# A minibinder against an Algimonas DUF985 domain-containing protein

Target sequence: MVDAAITLIEKHGLLPHPEGGFYRETFRSDIQVETAVGPRSAGTAILYLLNGDDVSRLHKIDADEIWHFHEGAALAIHSLLPDGTACIDVLSPDNPQIVVAAGVWFGAELVERNSYCLVGCTVSPGFEFSGFELADPNMLLQTWPNARNVIARLT

Starting binder sequence: MSEEEELEIMFEFIEEILEELRERKENGDSYIDISFSEKDDNGRIVVEMVLKEVNGQLYLMFRFRNQTYTAYIDEDMDAEEVFELVMEEIENR

Predicted structure:
């Protein structure tokens, strides 16, 4: 049986991402905006795929990110909030857009692991490697000790 | 900047990344996040290359001609081997 995820990887030329899963940057705006750290693309978009036990590891970026449901099963998006709490937003056909604010630690996993999910992720201002940080689980446990299980699954 | 100049800078960044990786591994560093970028006169990044290690896997991420790519590399590769992988990723687009 051809795995739907394998088909999507081939169809869209998806590449492995260090946060987990597979992605391809499909858009980077030529419009430039001024930011505190210099000129930056007005926005970027990727296709992003999680399959089976893949996770989006807890990470932080210096821009707002919107996750757009495209196809497959639902994703649980986990956010570690500045007040020391954690929350879950479920991305699905019934809730197809979820915003994660700049500077928030977050990750994602499939609600049902025998499945896949293809999403779009848009970042405004545009994604830069210099603004992307993968979490150290020990650092996160200092502020979010009550999120130990989520931290363990998504690091 | 010409395509040839960008490719020359990418090869130089690969050399720098591999040298830094070797040094960090010799020092026993557990966190590998090595980056190099080249900007134009307006401050726009024209070449960018980042190496990250996650769960023992080395990910080389790079931007070339306003497109973003990722490839797996091994720590025992030399600069020419890594550059061949980079060119394969670019050509498969």
């Amino acid at each position: 049986m051809v795995d739907a995820a394998i088909t999507l990887i081939e169809k869209h030329g998806l590449l492995p991402h260090p946060e987990g899963g597979f992605y391809r940057e499909t858009f980077r705006s030529d419009i430039q905006v001024e930011t505190a750290v210099g000129p930056r693309s007005a926005g970027t978009a990727i296709l992003y795929l999680l399959n089976g036990d893949d996770v989006s590891r807890l990470h932080k970026i210096d821009a707002d990110e919107i996750w757009h449901f495209h196809e497959g099963a639902a994703l649980a998006i986990h956010s570690l909030l500045p007040d020391g709490t954690a929350c879950i937003d479920v991305l699905s056909p019934d809730n197809p857009q979820i915003v994660v604010a700049a500077g928030v630690w977050f990750g994602a996993e499939l609600v049902e692991r025998n499945s896949y999910c293809l999403v779009g992720c848009t970042v405004s201002p545009g994604f830069e490697f210099s603004g992307f940080e993968l979490a150290d689980p020990n650092m996160l446990l200092q502020t979010w000790p009550n999120a130990r299980n989520v931290i363990a699954r998504l690091t | 900047m010409s395509e040839e100049e960008e490719l020359e800078i990418m090869f130089e960044f690969i050399e720098e990344i591999l040298e830094e990786l070797r040094e960090r591994k010799e020092n026993g560093d557990s966190y590998i996040d090595i980056s190099f970028s080249e900007k134009d006169d307006n401050g726009r990044i024209v070449v960018e290359m980042v190496l990250k290690e996650v769960n023992g896997q080395l990910y080389l991420m790079f931007r070339f001609r306003n497109q973003t790519y990722t490839a797996y590399i091994d720590e025992d590769m030399d600069a020419e081997e890594v550059f061949e992988l980079v060119m394969e990723e670019i050509e498969n687009r």

The site on this DUF985 domain-containing protein ran from Pro16, His17 and Pro18, past Tyr23, Glu25 and Arg28, to Glu128, Phe129 and Phe132. The 93-residue binder met it mainly with the face of a β-sheet.

All structures and binding outcomes here are a model's in silico predictions, not measurements. Each design was compared with the reference, the best design up to that point.

## The sheet face around target Tyr23 and Phe129

Design 1 combined R63K, T68S and T70I and ranked far worse than the starting binder, with no reliable placement on the target. Binder Arg63 had formed a salt bridge with target Glu128, while Thr68 and Thr70 had hydrogen-bonded to target Glu25 and Tyr23. Disturbing these polar contacts together may have been too much, but no single change could be blamed.

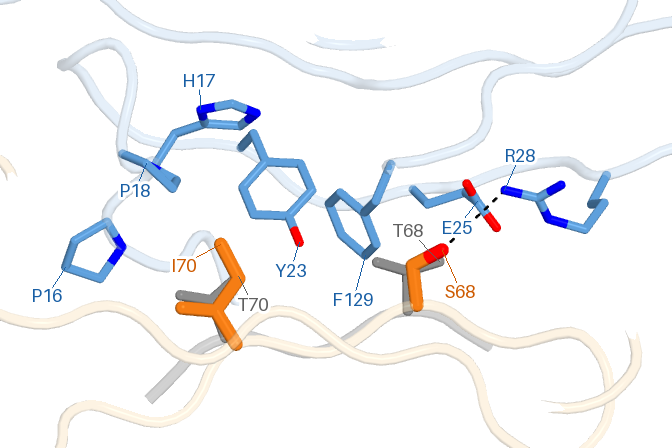
T68S and T70I near target Tyr23, Glu25 and Phe129, with old side chains gray, new ones orange and target residues blue. Throughout, dashed lines are the polar contacts of just the one model drawn; the text counts only contacts that most of the models share.

V50A, in design 2, was predicted to improve binding and became the reference. Alanine still lay against target Phe129. Binder Glu48 gained a hydrogen bond to the Phe129 backbone and shed its charge conflict with target Glu128, which binder Ile45 now touched, although the Arg63 salt bridge was lost. The smaller side chain probably let the sheet settle around the ring.

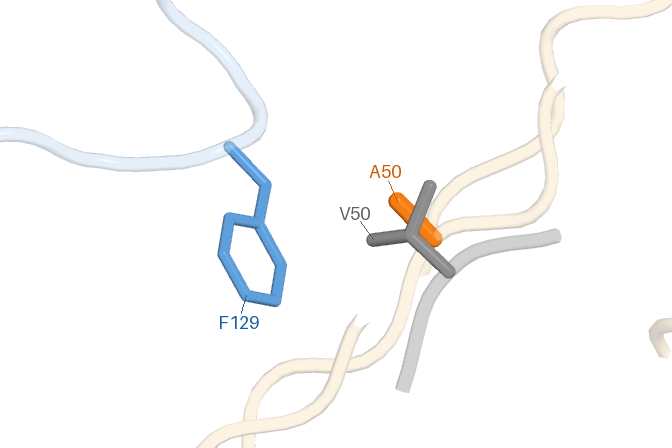
V50A beside target Phe129.

## The first strand

Design 3, K39R, scored level with the reference and was not kept. The binder's lysine had grazed target Val37, and arginine reached Pro39 as well, but only faintly.

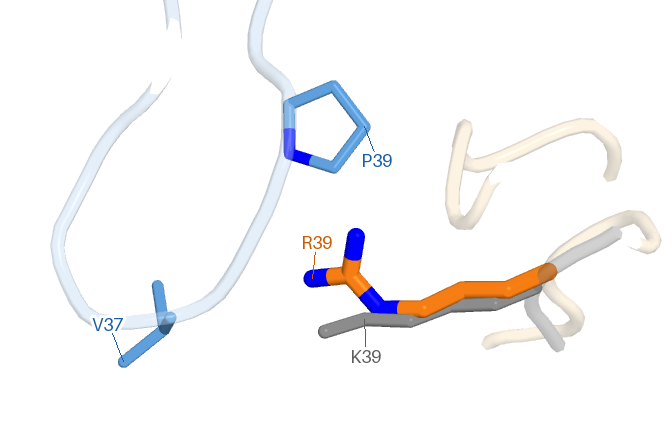
K39R near target Val37 and Pro39.

With D33Q, K39R and A71I, design 4 was a better predicted binder, and all three changes were carried forward. Binder Asp33 had only brushed target Phe132, whereas the longer, neutral glutamine rested against Leu134 and hydrogen-bonded to its backbone. Binder Arg39 bonded to the target's Pro39 backbone, and position 71 made no lasting contact before or after. Gln33 was a plausible source of the gain, though D33Q was not tested alone.

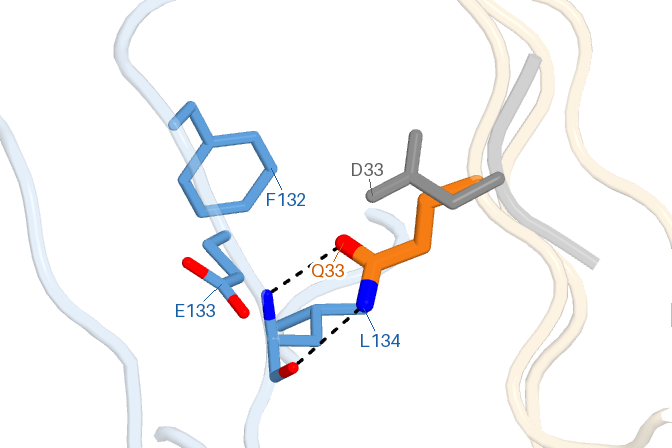
D33Q beside target Phe132, Glu133 and Leu134.

## The central strands and the adjoining loop

Design 5 brought together I45L, M61P and T68M and scored below the reference. Leu45 and Pro61 kept their predecessors' partners, but Met68 touched only target Phe129, giving up threonine's contacts with Tyr23 and Glu25. Binder Thr70 also lost its hydrogen bond to Tyr23. Either the missing hydroxyl or a proline within a strand could have contributed.

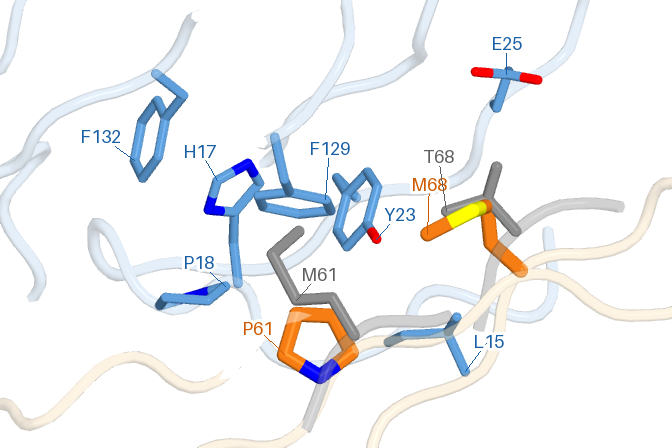
T68M and M61P among target Pro18, Tyr23, Glu25 and Phe129.

G43P, E48R and K52R made design 6 a far poorer predicted binder, for which no dependable pose emerged. Gly43 had hardly met the target, but binder Glu48 and Lys52 had hydrogen-bonded to the backbone at target Phe129 and Phe132. Arginine cannot replace glutamate as an acceptor, making the charge reversal a suspect among the three changes.

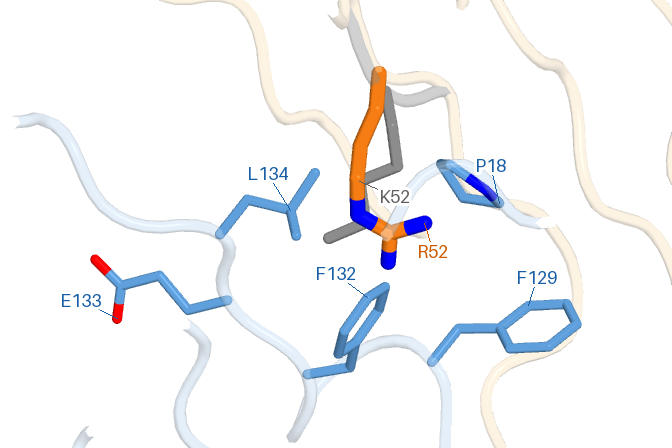
K52R, laid onto the reference pose, near target Pro18, Phe132 and Leu134.

On its own in design 7, M61P was predicted to impair binding severely. Proline touched target Pro18 and Phe129 as methionine had, yet binder Val54 left Pro18, Tyr59 left Pro16, and Thr68 lost its bond to Glu25. New polar contacts elsewhere did not compensate. Proline lacks a backbone NH and probably distorted the third strand, although the contacts did not explain why design 5 had suffered less.

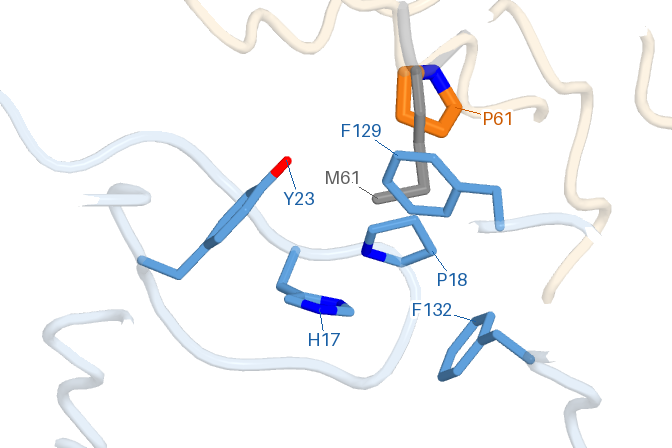
M61P between target Pro18 and Phe129.

Design 8, K52F, ranked about the same, so lysine stayed. Phenylalanine covered the same target residues, Pro18, Phe132 and Leu134, without the hydrogen bond to the Phe132 backbone. Binder Gln33 took up that bond, and Tyr31 gained one to the Leu134 backbone. Lysine's charge therefore seemed dispensable when a ring supplied the packing and neighbors supplied the bonds.

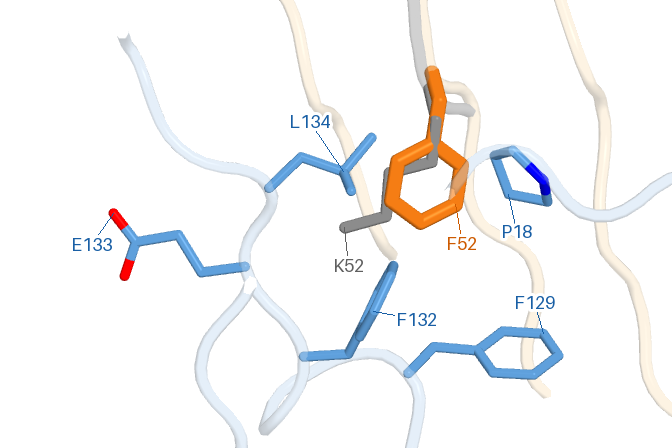
K52F against target Pro18, Phe132 and Leu134.

The combination of R39H, E48Y and R63S in design 9 was computed to be highly unfavorable, and its position on the target was uncertain. It removed the binder side chains that had bonded to the target backbone at Pro39 and Phe129, along with an arginine lying against target Arg28. Like design 6, it replaced Glu48, which suggested a role for that residue without isolating it.

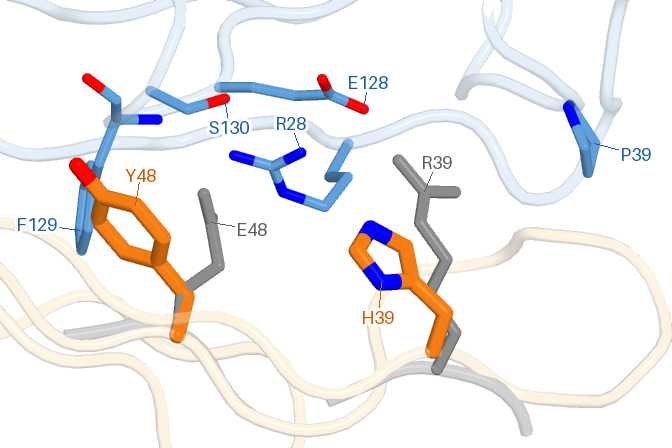
E48Y and R39H, laid onto the reference pose, near target Pro39, Glu128 and Phe129.

Y59F left predicted binding essentially unchanged in design 10 and was set aside. Both rings lay across target Pro16, His17 and Pro18, so the hydroxyl appeared to add little.

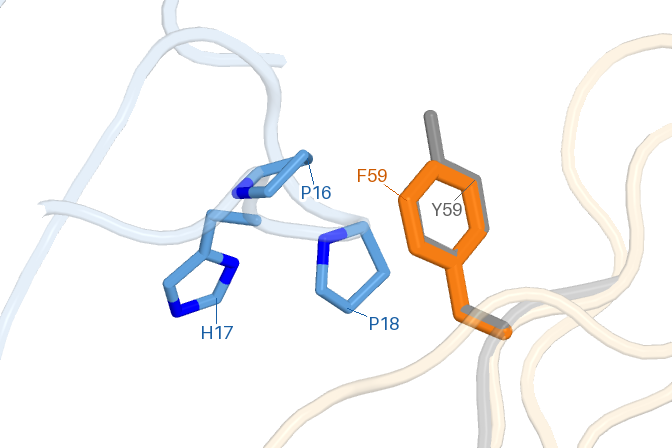
Y59F over target Pro16, His17 and Pro18.

Design 11 carried only I45L and scored on a par with the reference, which was retained. Either isomer rested against target Glu128. Binder Arg39 lost its bond to the target's Pro39 backbone, while Arg44 and Asn66 picked up packing contacts with no net effect.

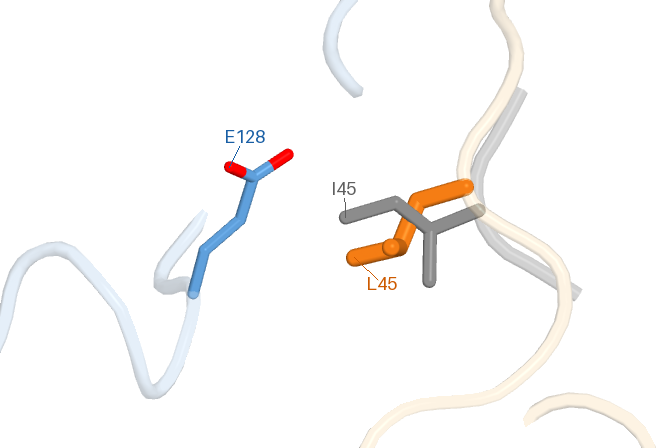
I45L beside target Glu128.

## The first strand along target Phe129 to Leu134

S35Y, in design 12, ranked neither better nor worse and was not adopted. The binder's serine had scarcely reached target Ser130, while tyrosine leaned on both Phe129 and Ser130. The Arg39 hydrogen bond was again absent, and the extra packing brought no overall benefit.

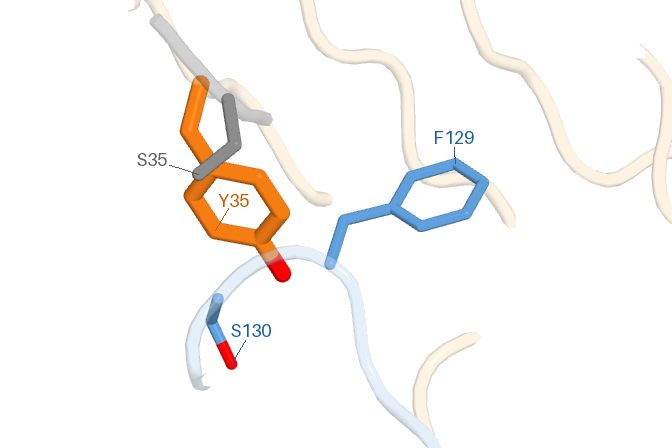
S35Y next to target Phe129 and Ser130.

Design 13, Q33M, scored far below the reference. Methionine lost both the packing on target Leu134 and the bond to its backbone, making only glancing contact with Phe129 and Phe132. Binder Tyr31 also came away from target Asp136 and Pro137. Methionine is similar in length to glutamine, so the neutral amide was probably what secured this edge.

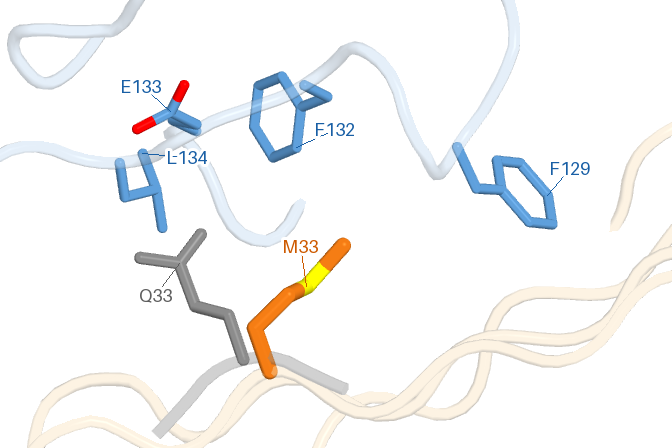
Q33M near target Phe129, Phe132 and Leu134.

## Target Pro16 to Glu25 and the rim

Y59V, M61W and R63W together ranked far worse in design 14. Val59 only skimmed target Pro18, where tyrosine had covered three residues, and Trp63 had little contact with Arg28. Trp61 kept methionine's partners, added target Phe127 and hydrogen-bonded to Tyr23, but binder Lys52 lost its hold on Phe132. Trading coverage at one position for bulk at others may have unsettled the sheet.

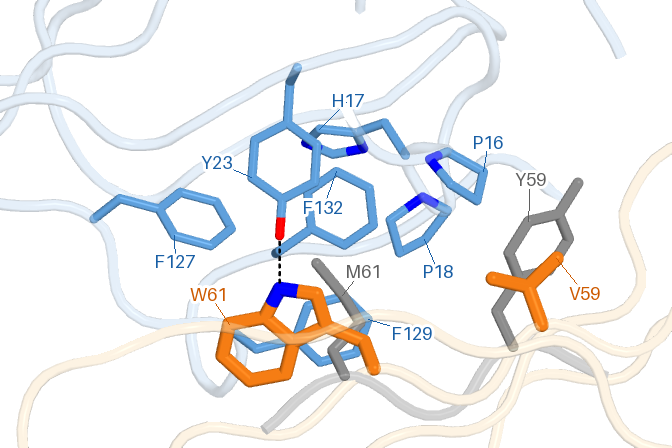
M61W and Y59V near target Pro16, Pro18, Tyr23 and Phe129.

R93Q was computed to be neutral in design 15 and was not kept. It replaced a like-charge approach to target Arg24 with a hydrogen bond. The better pairing may have counted for little because it sat at the binder's C-terminus, where chains are often mobile.

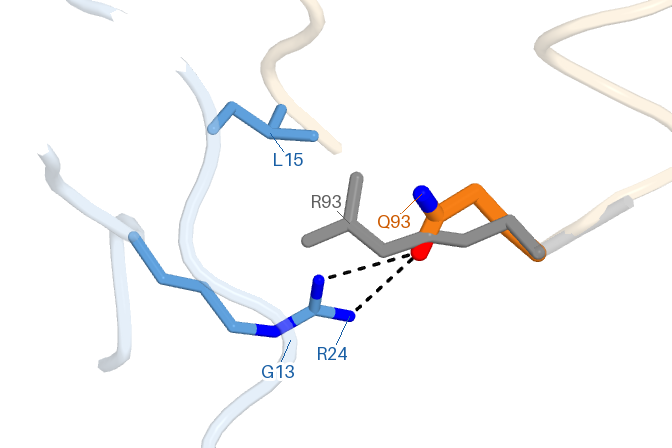
R93Q near target Gly13, Leu15 and Arg24.

Design 16 joined R44K, A50V and R93Q, and was a much poorer predicted binder. Lys44 still touched target Gln32, Val50 still touched Phe129, and Gln93 again bonded to Arg24. However, binder Gln33 detached from target Leu134, and Arg39 lost its bond. Given designs 2 and 15, the returning valine was the likeliest cause, though R44K could not be excluded.

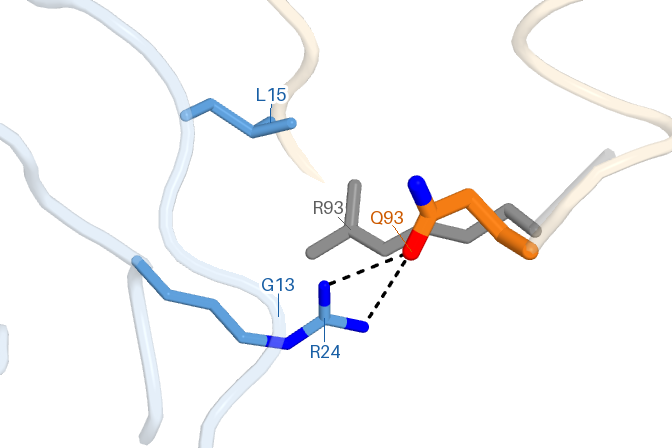
R93Q with target Gly13, Leu15 and Arg24.

Y72E was predicted to impair binding in design 17. The binder's tyrosine had rested on target Pro16, whereas glutamate found no stable partner, and binder Tyr59 slipped off Pro16 and His17. A carboxylate was presumably a poor substitute for a ring against the nonpolar proline.

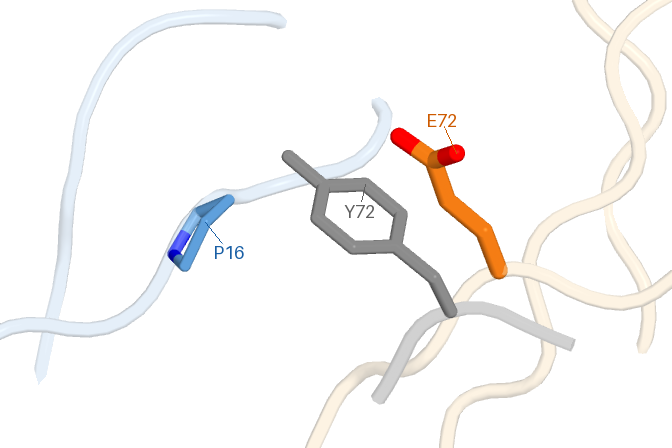
Y72E beside target Pro16.

Design 18, with N42K, Y59M and T68S, ranked alongside the reference and did not replace it. Position 42 stayed marginal, and Met59 preserved the contacts with target Pro16, His17 and Pro18. Ser68 left target Glu25 and Phe129 but hydrogen-bonded to Tyr23, while binder Arg63 formed a salt bridge with Glu25. The polar network apparently could rearrange at little cost.

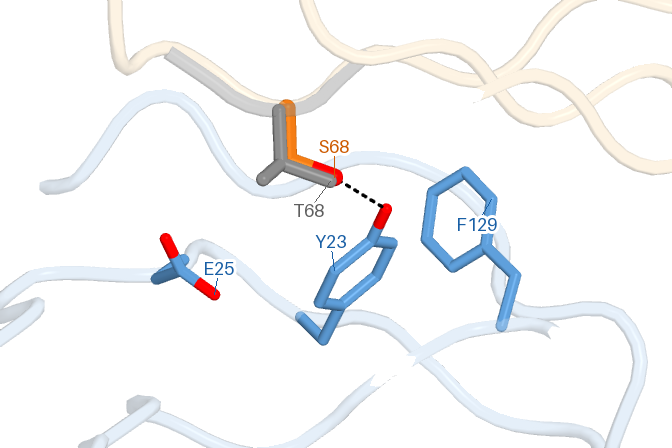
T68S near target Tyr23, Glu25 and Phe129.

## The whole interface

Design 4, carrying D33Q, K39R, V50A and A71I, was the best overall. It ranked far better than the starting binder, and its interface was predicted with confidence.

Final binder sequence: MSEEEELEIMFEFIEEILEELRERKENGDSYIQISFSERDDNGRIVVEMALKEVNGQLYLMFRFRNQTYTIYIDEDMDAEEVFELVMEEIENR

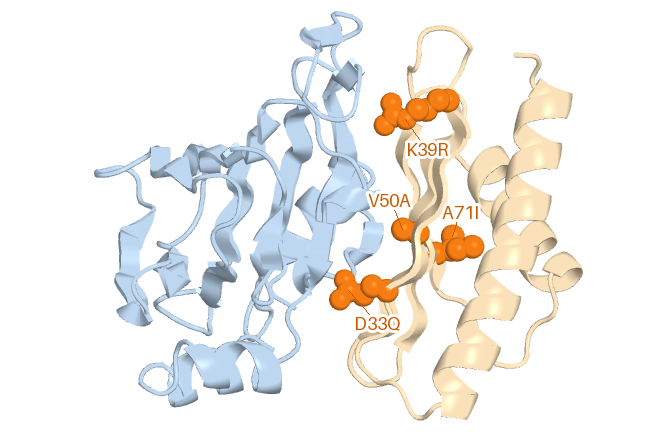
The final complex, with the target pale blue, the binder pale orange and the side chains that differ from the start as orange spheres.

## What this target wants from a binder

The predictions favored an intact sheet over target Pro18 and Phe129, with small Ala50 and flexible Met61 against the phenylalanine. They also favored polar side chains reaching exposed target backbone: most clearly Gln33 at Leu134, and probably Glu48 at Phe129, which was only replaced in combinations.

Target Pro16 to Pro18 suited broad nonpolar cover, from tyrosine at binder position 72 and tyrosine, phenylalanine or apparently methionine at 59. Lysine or phenylalanine served at 52. The best design also offered hydroxyls at 68 and 70 to target Glu25 and Tyr23, though their individual worth was unresolved.

The predictions argued against proline at 61, methionine at 33, glutamate at 72 and valine at 50. Added contacts at binder positions 35 and 93, and conservative swaps at 39 and 45, brought no predicted gain on their own.